Client: The target is an acyl carrier protein from the Terrabacteria group.

Its sequence is: MEIENTIKKIMVAYLLPGAQADRIGLDDSLRHVHGLDSLGVVELRVQCEDLFGIRISDRDFLSENFASVRTVAALVRRLLHEAA

The starting nanobody, numbered sequentially like the target, is: EVQLVESGGGLVQPGGSLRLSCAASGFTFSKYNMSWVRQAPGKGLEWVATIFSKLGITDYVDSVKGRFTISRDNAKKSLYLQMNSLRAEDTAVYYCAKHDVSPSSEPSYYRGQGTLVTVSS

Predicted structure:
């Protein structure tokens, strides 16, 4: 859960002022529940790359990978495992 | 040049413990995510655990959660894996791995020569 909690903290710090990380559900639609627009998703990509030390290519920057905290966390894990 | 030297492997009975060490040199250790990966006899590489350079958070493969603990000491440029409650399925060569996320178009990693862990009654 440390990766998921970090993604929620990124959202609160950079994307959702006034939100609380512990109130963000793992399966919440980032677009429909939390209102992230395309600029917000780009910022989430950038912050994930920086904090997790990964590269998210354009091939991986897909709406299905950025649908929820759970799918973003799965992407982070996959990229770390593929790099190893 | 990047060097990773694993140690601490050996023969241990099921339920036993081992602590693996990895001595790193040739790069700024504190800047990189570090992982343990393993290769069981006749099988491919399996990711075991990662410790992140930022935040110090960790992640583990499900089969080792609660039994293995990854840690690092940036001052000593060292990575560790504490392995408790060892099982026969943990038998493998264990490799320390450095993640490389340079601005190049290709991700890459380096790993050492490995240390053998044999869990056998």

Consultant: Every structure and binding effect here is a computer prediction, with nothing measured.

Client: Does V101L turn this nanobody into a better or a worse binder?

Consultant: Neither; predicted binding stays comparable. In CDR3, V101 rests against target G53, I54 and R55, while leucine keeps only G53. The other two contacts seem dispensable. The starting design remains the incumbent, the best so far, on which the next step builds.

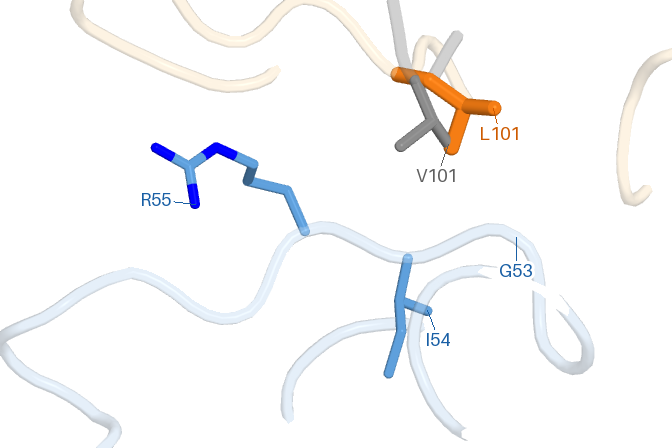
V101L beside target G53, I54 and R55, with the old side chain gray, the new one orange and target residues blue. Each close-up shows one of several predicted models, with close polar atoms joined by dashes; only those that persist from model to model count as bonds in the text.

Client: Does I57H weaken binding?

Consultant: Yes, it is predicted to, severely. I57 in CDR2 lies against target E2, I3 and F52, and with histidine no reliable bound arrangement emerges. A polar ring probably suits this largely greasy patch poorly.

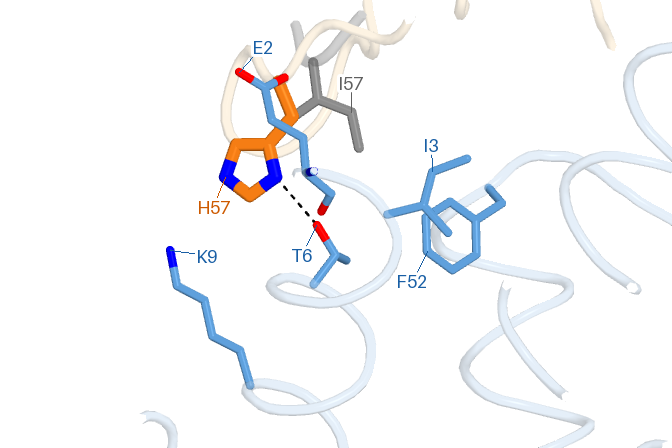
I57H near target E2, I3, T6, K9 and F52.

Client: Do D59Y and Y109N together strengthen or weaken the complex?

Consultant: They greatly weaken the modelled complex. D59 in CDR2 touches target I3 and forms a salt bridge with target R77, while Y109 in CDR3 covers target A83 and A84. The variant cannot be placed with confidence. Losing the charge pair, the nonpolar cover or both could be responsible.

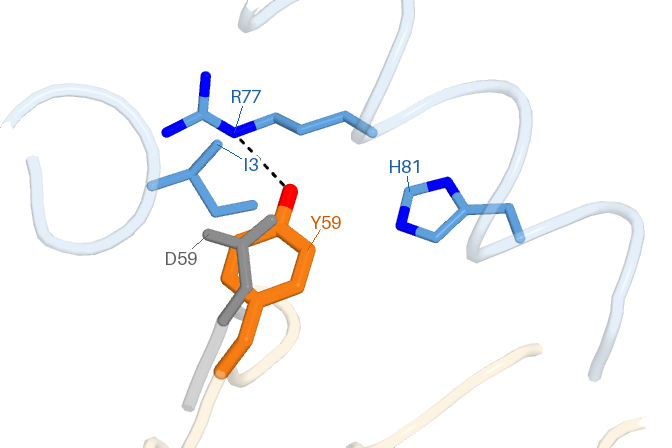
D59Y near target I3, R77 and H81.

Client: Is L55V enhancing, neutral or detrimental for affinity?

Consultant: Enhancing, by prediction, so V55 joins the incumbent. In CDR2, leucine only grazes target T6, whereas valine settles against target L51. The shorter, branched side chain seems to fit this hydrophobic spot better.

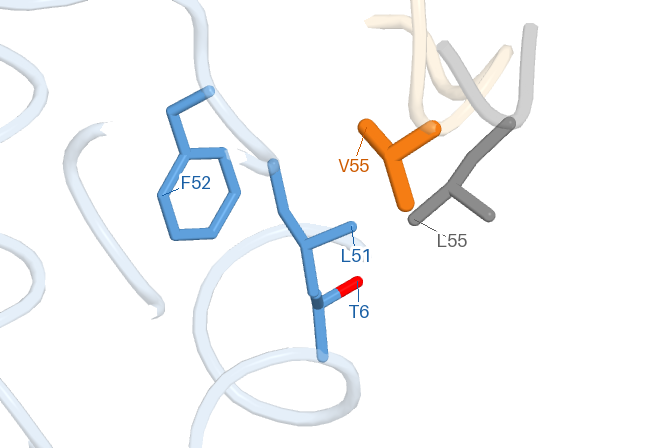
L55V near target T6, L51 and F52.

Client: Do S105G and Y109L make a better or a worse binder?

Consultant: A better predicted binder, and both CDR3 mutations carry forward. Neither serine nor glycine at 105 holds a lasting target contact. L109 gives up tyrosine's hydrogen bond to the target L80 backbone but still covers target A83 and A84. Leucine may suit those alanines, or glycine may ease the loop's shape; this step cannot separate the two.

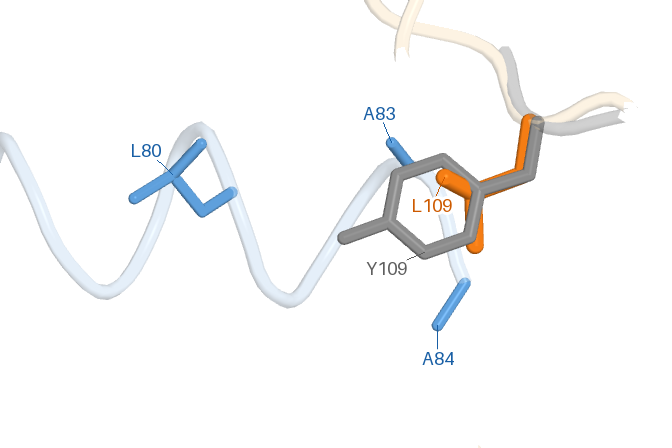
Y109L near target L80, A83 and A84.

Client: Does P107N weaken binding?

Consultant: No, it strengthens computed binding and enters the incumbent. Proline in CDR3 leans on target A83, while asparagine instead hydrogen-bonds to the backbone of target R55. That loop backbone appears to reward a polar partner, though removing proline's rigidity may also help.

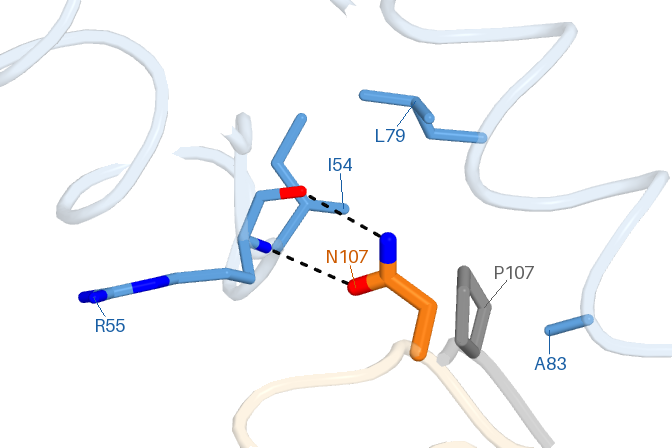
P107N near target I54, R55, L79 and A83.

Client: Does N107L strengthen or weaken the complex?

Consultant: It is expected to do neither, so N107 stays. Leucine trades the hydrogen bond for nonpolar contact with target L80 and A83. Binder L45, W47 and D59 gain contacts with target A84, L80 and R77 respectively, while binder F52 and H99 lose target L80. The gains and losses plausibly cancel.

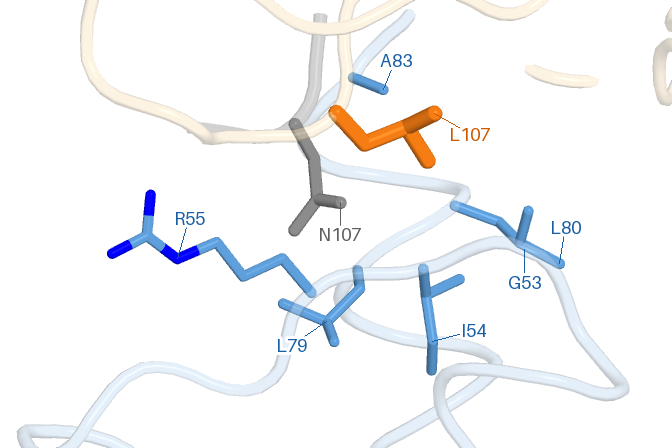
N107L near target R55, L79, L80 and A83.

Client: How would you classify N33S with L109M: enhancing, neutral or detrimental?

Consultant: Detrimental to predicted affinity. N33 in CDR1 hydrogen-bonds to the target F52 backbone, but the shorter serine hardly reaches that residue. M109 keeps target A83 and A84, while binder V55 loses target L51. The missing hydrogen bond is a likely cause, although neither mutation is isolated.

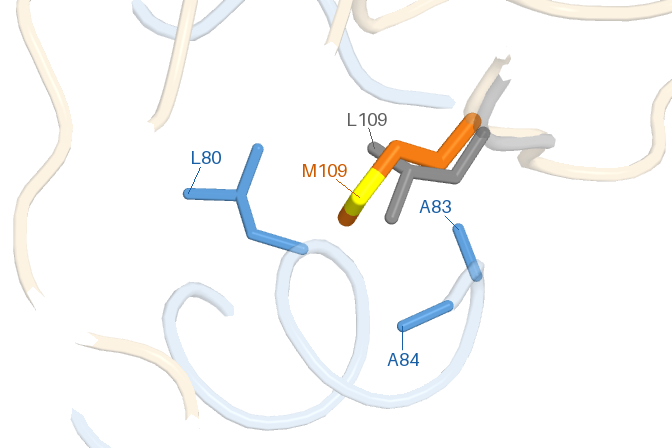
L109M near target L80, A83 and A84.

Client: Does N33H give a better or a worse binder?

Consultant: A far worse one, as modelled. Histidine keeps the bond to the target F52 backbone, adds one to target G53 and presses against both, while binder K54 loses its packing against target D50. These contacts do not explain so large a drop; the ring may simply fit awkwardly.

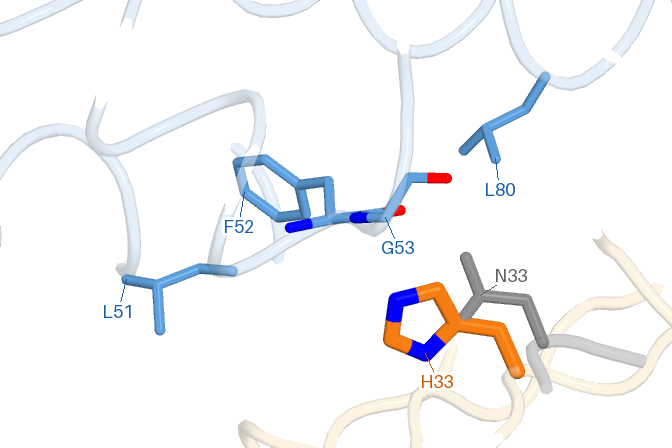
N33H near target L51, F52, G53 and L80.

Client: Do G105N and S108I weaken binding?

Consultant: No, predicted binding looks unaffected, and the incumbent stands. In CDR3, N105 lies against target R55, which glycine only brushes, and position 108 skims target A83 with either side chain. Both positions seem peripheral.

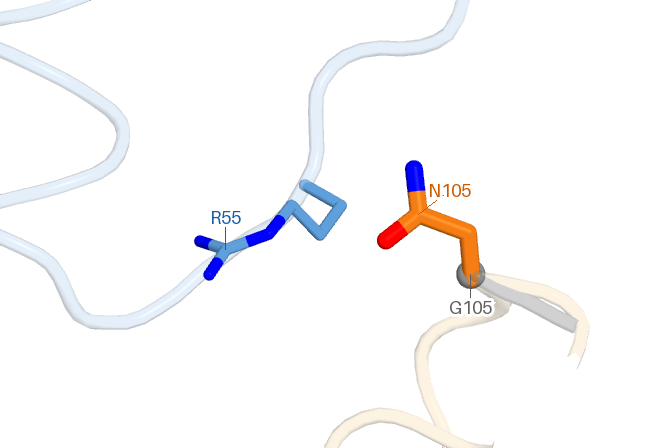
G105N near target R55.

Client: Does F52K in the binder strengthen or weaken the complex?

Consultant: It weakens the predicted complex drastically. This CDR2 phenylalanine nestles among target I3, F52 and L80, and the lysine variant finds no trustworthy placement. Burying a charge in that hydrophobic cluster is probably too costly.

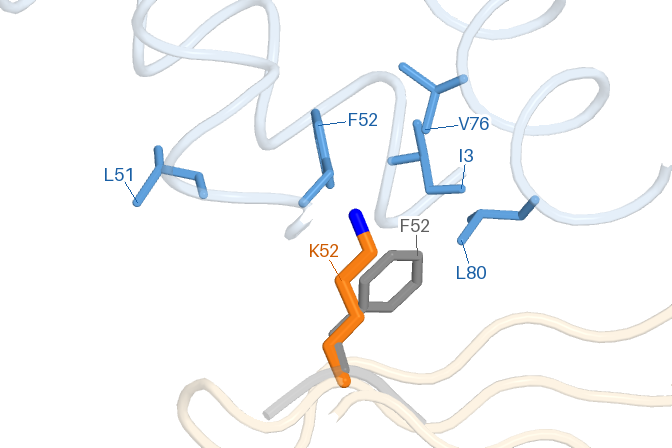
Binder F52K, overlaid on the incumbent's pose, near target I3, F52 and L80.

Client: Is V55L with G105P enhancing, neutral or detrimental?

Consultant: Detrimental to computed affinity. Binder position 55 leaves target L51 and again just grazes target T6, and P105 loses glycine's faint touch on target R55. Binder D59 gains packing against target R77, while binder K54 loses it against target D50. The result agrees with the earlier preference for valine, though proline may contribute.

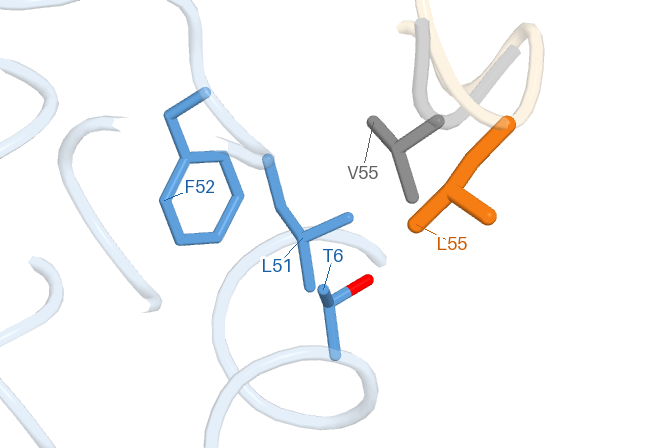
V55L near target T6, L51 and F52.

Client: Would N107D make this a better or a worse binder?

Consultant: A much worse one, by prediction. Aspartate loses the hydrogen bond to the target R55 backbone and sits against target A83. It matches asparagine in size but lacks the amide's hydrogen-bond donor, and its charge is probably unwelcome beside a nonpolar surface.

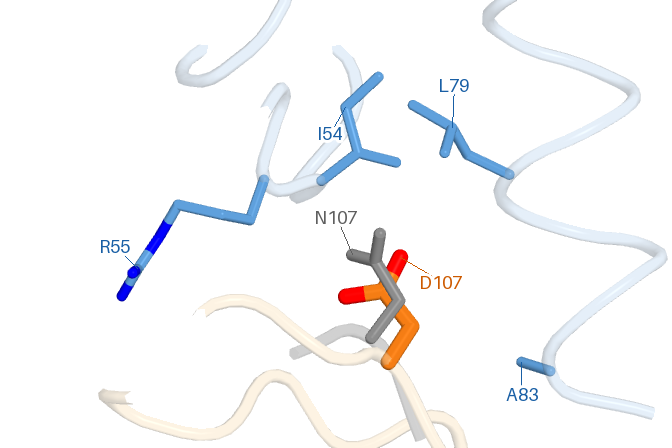
N107D near target I54, R55, L79 and A83.

Client: Do binder mutations F52V and N107W weaken binding?

Consultant: Yes, modelled binding falls sharply. V52 keeps target F52 and L80 but loses target I3, and W107 swaps the backbone bond for contact with target A84. The nanobody shifts, gaining hydrogen bonds to target G53 and H81, while binder T58 loses one to target E2 and binder L109 leaves target A83. An underfilled cluster, tryptophan's bulk or both may be at fault.

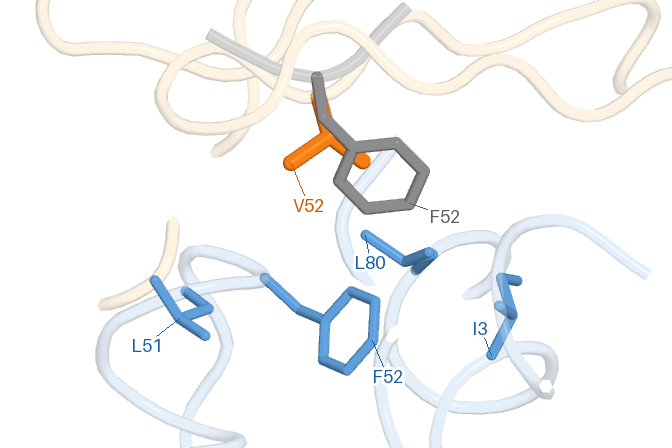
Binder F52V near target I3, L51, F52 and L80.

Client: Do V55F and G105D strengthen or weaken the complex?

Consultant: They are expected to weaken it. F55 still meets target L51, and D105 gains a salt bridge with target R55. However, binder I57 trades target I3 for T6, and binder K54 trades packing against target D50 for a backbone hydrogen bond. The larger ring may displace CDR2, but the aspartate could also matter.

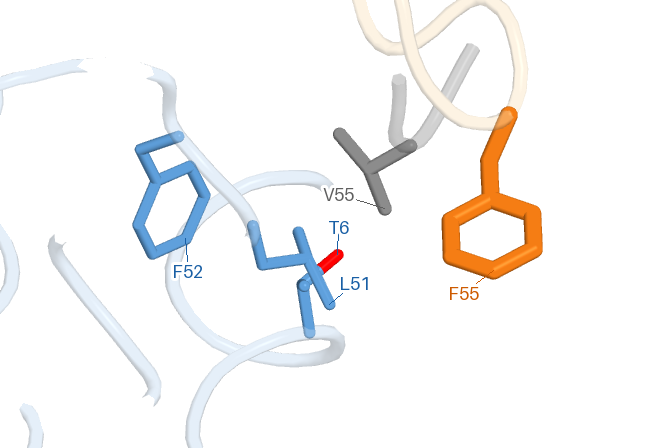
V55F near target T6, L51 and F52.

Client: Is N107Q enhancing, neutral or detrimental?

Consultant: Detrimental to predicted affinity. Glutamine loses the backbone hydrogen bond and only brushes target I54, R55, L79 and A83. Its extra carbon probably carries the amide out of position.

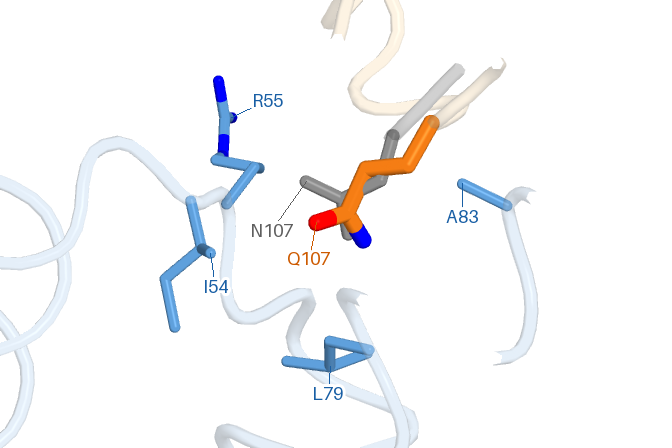
N107Q near target I54, R55, L79 and A83.

Client: Which design ranks best overall?

Consultant: The incumbent carrying L55V, S105G, P107N and Y109L. It is predicted to bind far better than the start, with a confidently modelled interface.

Its sequence is: EVQLVESGGGLVQPGGSLRLSCAASGFTFSKYNMSWVRQAPGKGLEWVATIFSKVGITDYVDSVKGRFTISRDNAKKSLYLQMNSLRAEDTAVYYCAKHDVSPSGENSLYRGQGTLVTVSS

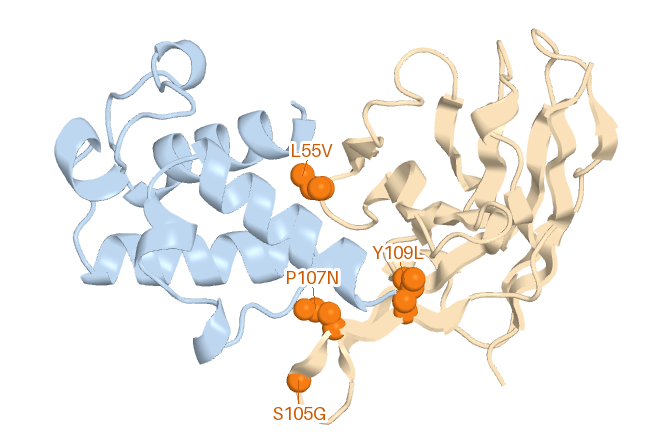
The whole final complex, with the target pale blue, the binder pale orange and side chains that differ from the start as orange spheres.

Client: What does this target want from a binder?

Consultant: The predictions favor a hydrophobic center: aromatic binder F52 among target I3, F52 and L80, aliphatic I57 beside target I3, and compact V55 on target L51. Binder W47, H99 and L109 cover target H81, L80 and the A83–A84 pair respectively.

Around that center, they favor asparagines at binder 33 and 107, bonding to the backbones of target F52 and R55, although leucine is comparable at 107. The best design also pairs binder K54, T58 and D59 with target D50, E2 and R77, though no step isolates those polar contacts. Binder positions 101, 105 and 108 tolerate some change.

They disfavor lysine at binder 52, histidine at 33 or 57, and aspartate or glutamine at 107. Fit appears to matter more than added contacts, since variants with an extra hydrogen bond or salt bridge can still rank lower.